A single tyrosine sat on a strand at this site, beside a patch of leucines and a phenylalanine and near a loop bearing two arginines. The target was a proteophosphoglycan from Novispirillum itersonii, possibly just one domain of it, and the binder was a nanobody. Nothing was measured: every structure and every effect on binding here was a computational prediction.

Target: MTQQTDTGVVPSGQGSGSLEGGEAAAFSRLVRTECGDLGLSIDRDGQWFYQNSPIRRIGLVRLFASVLSRDSDGQHWMTTPIEHGTVRVEDVAFVGVGLEITGNGRDRVVTVRTNLDDTVTLGPDHPLRVVERDADGHPALYVPVRKGLEARLNRPVAYDLMVLALDAEDPHPEGVDEMMIGFWSGGQYFCLGTVSDGTDGGGGQ

Starting nanobody: DVQLVESGGGLVQPGGSLRLSCAASESIFSSHAMAWYRQGPGEQRELVAVIINARFQFYADSVKGRFTISRDNAKNMVYLLMSNLRPEDTAVYYCNREDEEPWGQGTQVTVSS

Numbering runs sequentially along each chain, not by an antibody scheme. In the starting model, the binder's framework Leu47 and CDR2 residues Val50, Ile52, Phe56 and Phe58 covered a largely hydrophobic surface, including target Leu38, Tyr50, Leu60, Leu63 and Phe64. CDR3 lay along target Ile55, Arg56 and Arg57. Each mutant was built from and compared with the reference, meaning the best design so far.

Glycine in place of Arg55, in CDR2, was predicted to stabilize the complex. The arginine had formed salt bridges with target Glu34 and Glu83, whereas glycine only grazed Gln4 and Glu83. The pose shifted, adding a hydrogen bond from the backbone of binder Asn53 to target Tyr50 and a contact between binder Phe56 and target Cys35. Exposed salt bridges often contribute little, and glycine may have let the loop settle more comfortably. This mutant became the reference.

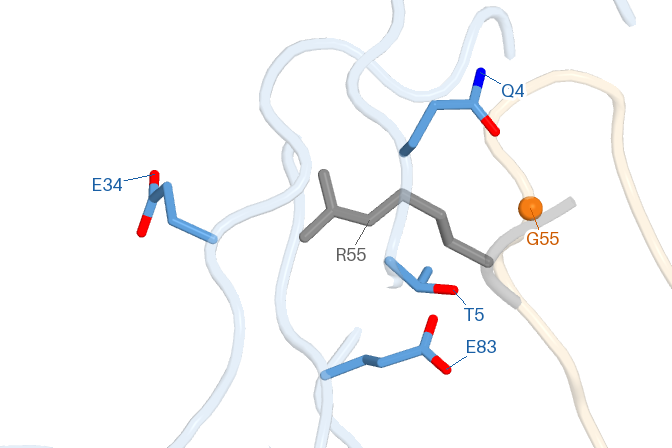
Glycine in place of Arg55 near target Glu34 and Glu83, with the old side chain gray, the new one orange and target residues blue. In every panel, a dashed line is a polar contact in that particular model; the text follows the consensus of the predictions, so the two can differ.

With aspartate in place of neighboring Ala54, predicted affinity fell sharply. The alanine had only brushed target Thr2, Gln3 and Tyr50, and the mutant could not be placed with confidence. Such light contacts left the loss unexplained, and the mutation was dropped.

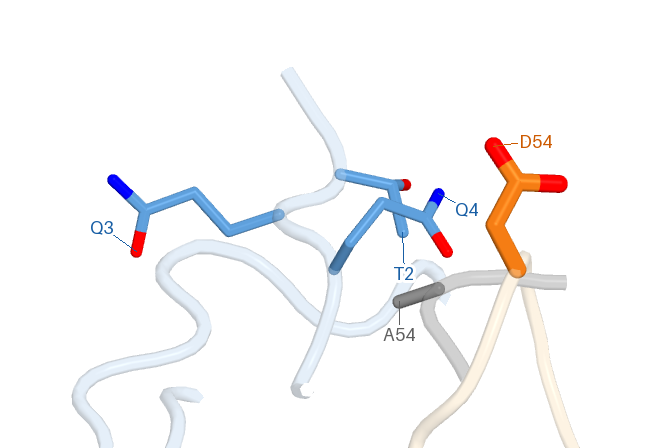
Aspartate in place of Ala54, overlaid on the earlier pose near target Thr2, Gln3 and Gln4.

Leucine in place of Ile52, also in CDR2, ranked about level with the reference. It kept isoleucine's packing against target Leu38, Tyr50 and Phe64 and also reached Leu40. A nonpolar side chain of the same size apparently served equally well, so Ile52 stayed.

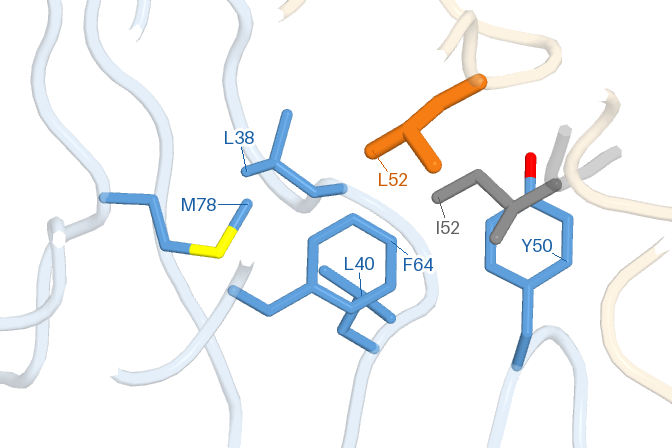
Leucine in place of Ile52 among target Leu38, Leu40, Tyr50 and Phe64.

Tyrosine in place of Ile52 was expected to hurt badly. Where isoleucine had nestled against target Leu38, Tyr50 and Phe64, no reliable pose emerged. A rigid ring with a polar tip was probably too much for that space, and the reference stood.

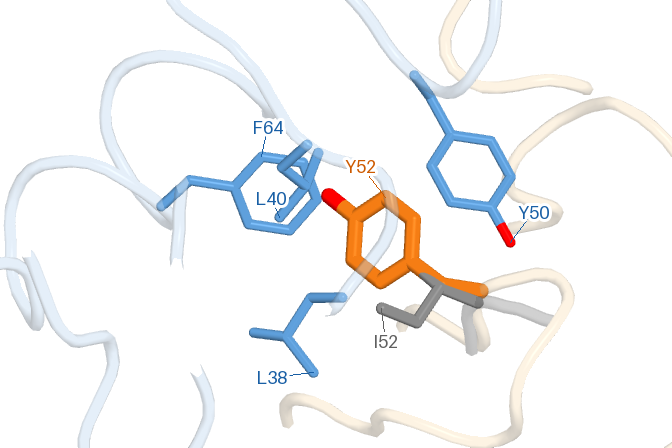
Tyrosine in place of Ile52, overlaid on the earlier pose with target Leu38, Tyr50 and Phe64.

A mutant with glutamate in place of Gly55, tyrosine in place of Glu98 and arginine in place of Asp99 ranked far lower. In CDR3, Glu98 had hydrogen-bonded to target Ser53, packed on Ile55 and paired backbones with Arg56 and Arg57, while the Asp99 backbone bonded to Arg57. The mutant had no trustworthy pose and was discarded. Removing two acids and adding a positive charge beside target arginines may have been costly, but no mutation was isolated.

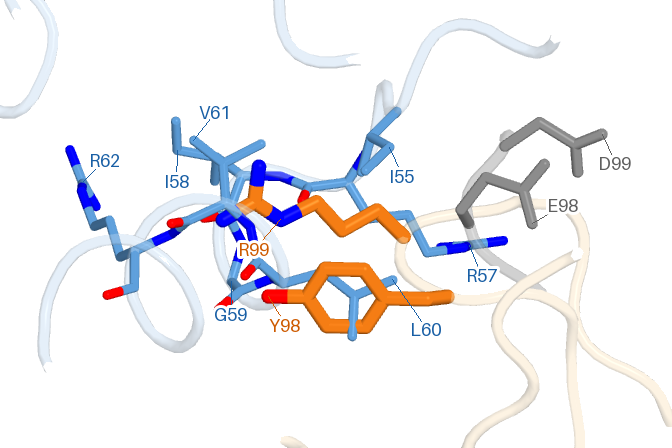
Tyrosine in place of Glu98 and arginine in place of Asp99, overlaid on the earlier pose near target Ile55, Arg57 and Leu60.

Isoleucine in place of Ala33, in CDR1, left predicted affinity essentially unchanged. The larger side chain added target Phe64 to alanine's contact with Tyr50. As the pose shifted, binder Glu98 reached target Leu60 and exchanged one hydrogen bond to Arg56 for another, while binder Asn96 and Arg97 lost contacts with Arg57. Gains and losses may have cancelled, and the mutation was not kept.

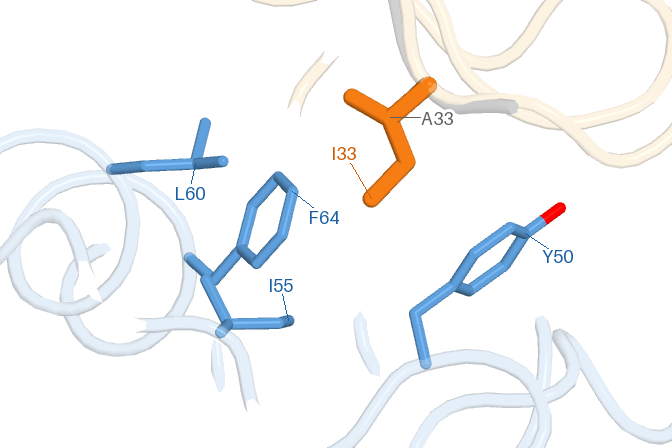
Isoleucine in place of Ala33 near target Tyr50 and Phe64, with the old binder laid onto the new pose.

Serine in place of His32 was predicted to destabilize the complex severely. The histidine had made only glancing contact with target Tyr50, yet without it the pose became uncertain. It may have supported the shape of CDR1, which the interface contacts could not show. His32 was retained.

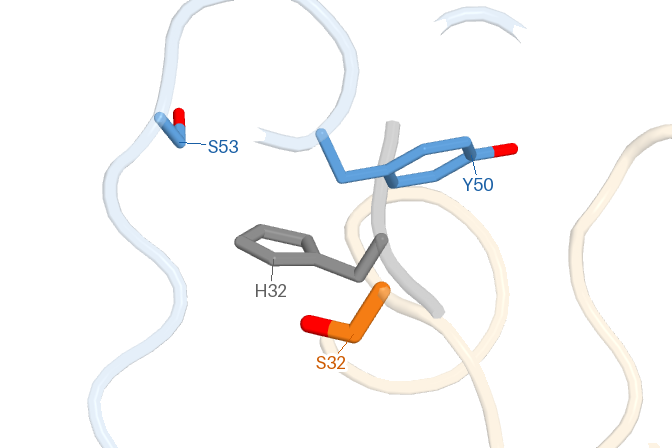
Serine in place of His32 beside target Tyr50 and Ser53.

Predicted affinity rose sharply with alanine in place of Gln57, valine in place of Phe58 and serine in place of Glu100. Gln57 had skimmed target Thr80 and Glu83, whereas the alanine's backbone hydrogen-bonded to Glu83. Val58 kept the phenylalanine's contacts with target Leu63, Phe64 and Val67 but lost Met78. Position 100 traded packing on target Arg56 for a backbone bond to Arg57. Elsewhere, binder Phe56 left target Cys35, and binder Asn96 and Glu101 lost contacts with Arg57. Smaller side chains may have let the backbones approach more closely, though none could be credited alone. All three entered the reference.

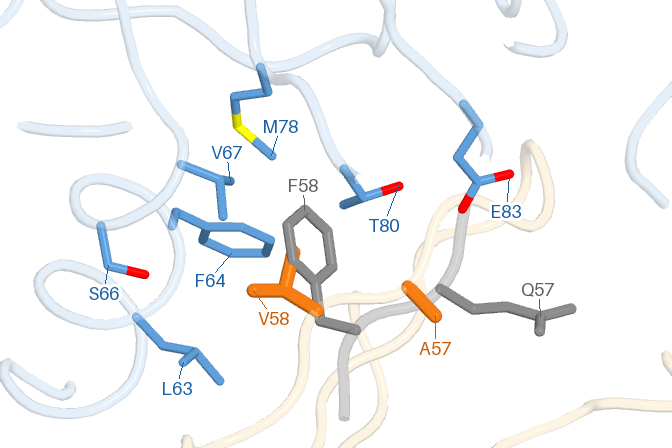
Valine in place of Phe58 and alanine in place of Gln57 near target Leu63, Phe64, Val67 and Glu83.

Leucine in place of Ser31, glutamate in place of Ile52 and lysine in place of Gly55 together ranked much lower. Ser31 had lightly touched target Tyr50 and Gln51, and Gly55 had grazed Glu83. No dependable pose was found. Burying a charge where Ile52 had met target Leu38, Tyr50 and Phe64 was a plausible cause, although the other mutations could have contributed. None was kept.

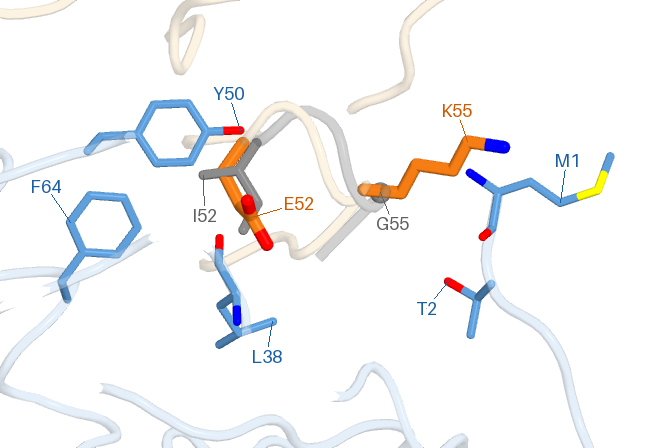
Lysine in place of Gly55 and glutamate in place of Ile52, overlaid on the earlier pose with target Leu38, Tyr50 and Phe64.

Tyrosine in place of Phe56, paired with asparagine in place of Asp99, was expected to hurt considerably. The tyrosine kept packing on target Leu38, Met78, Thr80 and Glu83, lost His84, and hydrogen-bonded to the backbone of Met78 and Thr79. Asn99 still packed on target Arg56 and added bonds to the backbone of Pro54 and Arg56. The pose shifted, giving binder Glu98 a backbone bond to target Arg57 but breaking that between binder Ala57 and target Glu83. New hydrogen bonds must repay the cost of shedding water, and these perhaps did not. The pair was rejected.

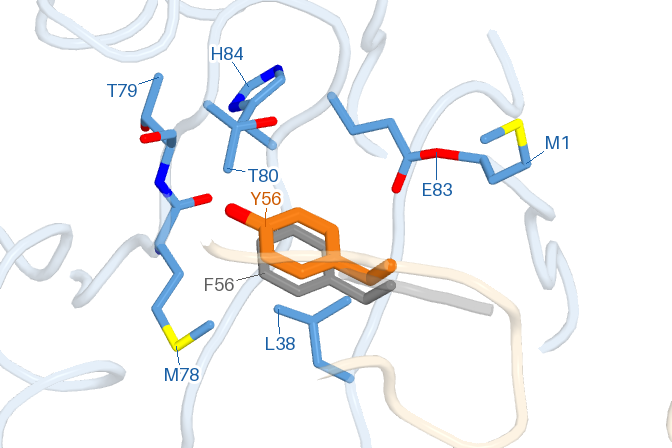
Tyrosine in place of Phe56 among target Leu38, Met78, Thr79, Thr80 and Glu83.

Serine in place of Asn53, in CDR2, made no appreciable difference to the ranking. It preserved the backbone hydrogen bond to target Tyr50 and added another bond to that residue, which may merely have replaced one to water. Asn53 remained.

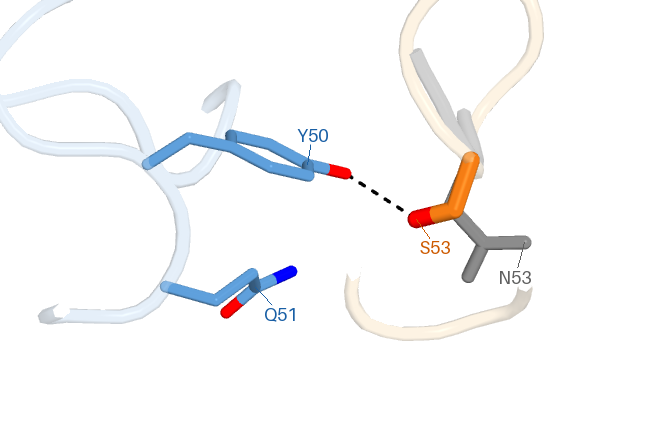
Serine in place of Asn53 beside target Tyr50 and Gln51.

Combining isoleucine in place of Ala33 with leucine in place of Val50 was predicted to stabilize the complex. In this reference Ala33 had barely reached target Tyr50 and Phe64, whereas isoleucine packed on both, plus Ile55 and Leu60. Leu50 kept valine's partners, target Leu60, Leu63 and Phe64. Binder Ser30 and Asn96 gained hydrogen bonds to target Tyr50 and Arg57 respectively, while binder Phe56 lost His84. The pair probably filled the hydrophobic patch more fully. Ile33 alone had been neutral, but in an earlier reference, so the credit could not be divided. Both were carried forward.

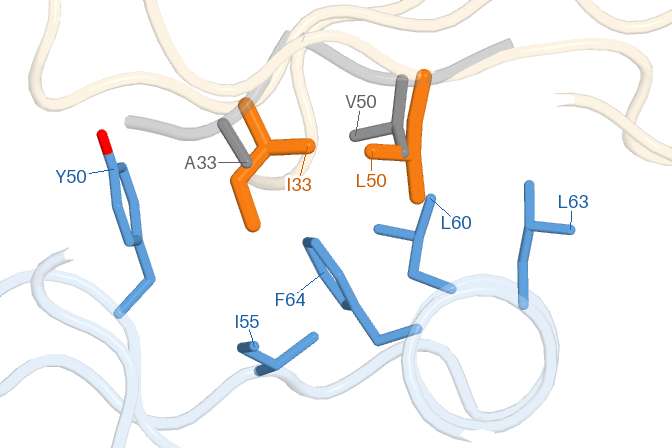
Leucine in place of Val50 and isoleucine in place of Ala33 against target Tyr50, Ile55, Leu60, Leu63 and Phe64.

Methionine in place of Ile52, isoleucine in place of Val58 and methionine in place of Glu98 brought a steep fall in predicted affinity. Met52 added target Leu40 to its contacts, and Ile58 added Phe64 and Met78. Met98 packed on target Tyr50, Ile55 and Leu60 but lacked glutamate's hydrogen bonds to Arg56 and Arg57. In the shifted pose, binder Phe56 regained target His84, but binder Ser30, Ile33 and Leu50 lost contacts with Tyr50, Ile55 and Leu60 respectively. Crowding or the lost polar anchor could have been responsible, and the reference was unchanged.

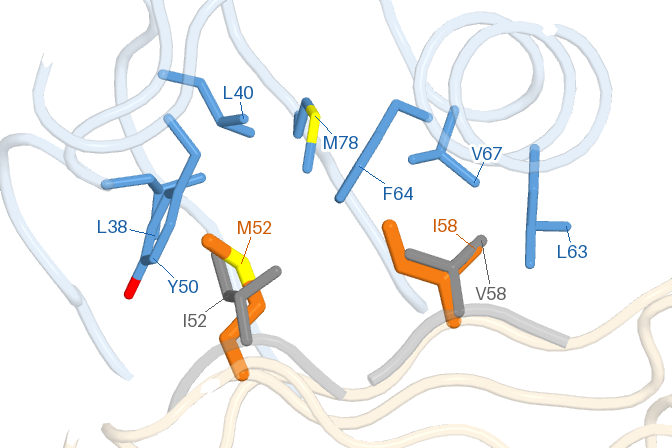
Isoleucine in place of Val58 and methionine in place of Ile52 near target Leu40, Tyr50, Phe64 and Met78.

A mutant carrying phenylalanine in place of Tyr59, asparagine in place of Asp99 and glycine in place of Ser100 ranked much the same as the reference. Either ring at 59 only brushed target Leu63. Asn99 packed on target Arg56 and bonded to the backbone of Pro54 and Arg56, where aspartate had made little contact, while binder positions 96 and 100 lost hydrogen bonds to Arg57. The mutant was not adopted, but its tolerance of Asn99 suggested that Tyr56 had been the trouble in the earlier pair.

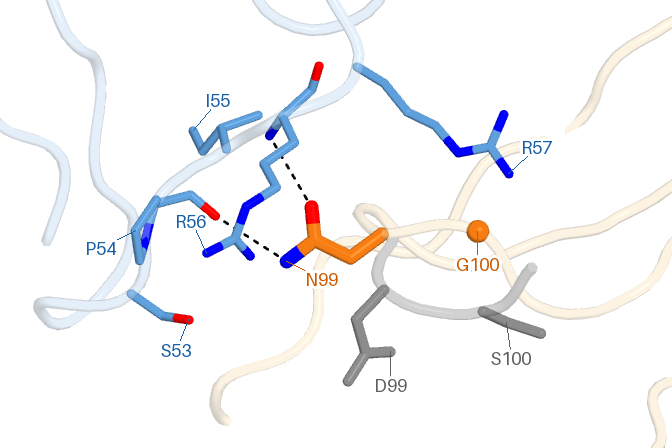
Asparagine in place of Asp99 and glycine in place of Ser100 along target Pro54, Arg56 and Arg57.

Valine in place of Leu50, asparagine in place of Phe56 and valine in place of Ser100 were together predicted to destabilize the complex greatly. Val50 touched the same target residues as leucine, and Val100 kept the backbone bond to Arg57, where binder Glu98 and Trp103 also gained contacts. Asn56 added a hydrogen bond to target Glu83 but gave up packing on Leu38, Met78 and Thr80. Losing the ring was the likeliest cause, though it was not tested alone, and the mutant was set aside.

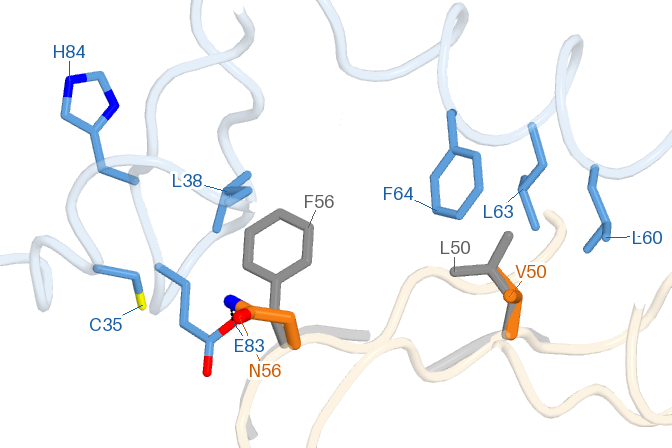
Asparagine in place of Phe56 and valine in place of Leu50 near target Leu38, Leu60, Leu63, Phe64 and Glu83.

The best design overall carried Ile33, Leu50, Gly55, Ala57, Val58 and Ser100. It ranked far higher than the start, and its interface was modelled with confidence.

Final nanobody: DVQLVESGGGLVQPGGSLRLSCAASESIFSSHIMAWYRQGPGEQRELVALIINAGFAVYADSVKGRFTISRDNAKNMVYLLMSNLRPEDTAVYYCNREDSEPWGQGTQVTVSS

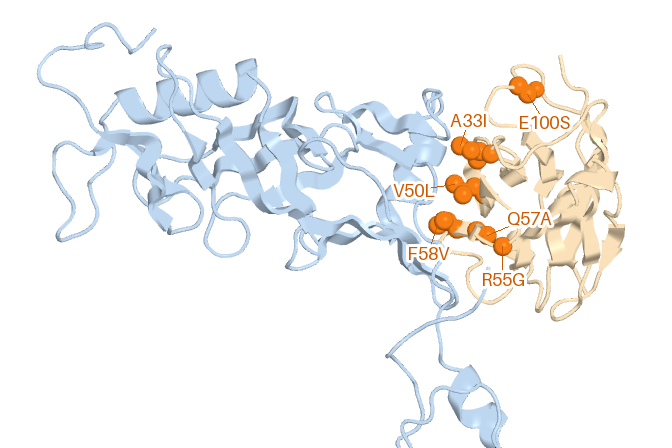
The whole final complex, with the target pale blue, the binder pale orange and side chains that differ from the start as orange spheres.

The predictions favored aliphatic side chains at binder positions 33, 47, 50, 52 and 58, covering target Tyr50, Leu60, Leu63, Phe64 and their neighbors, with isoleucine or leucine at 52. They favored phenylalanine at 56 against target Leu38, Met78 and Thr80, glycine at 55 and histidine at 32. The best designs also had a small residue at 57, and Glu98 and Ser100 hydrogen-bonding to the target's arginine loop. Aspartate at 54 and tyrosine at 52 were disfavored on their own. On the weaker evidence of combined mutations, the predictions also argued against a charge at 52, a polar group at 56 and replacing Glu98.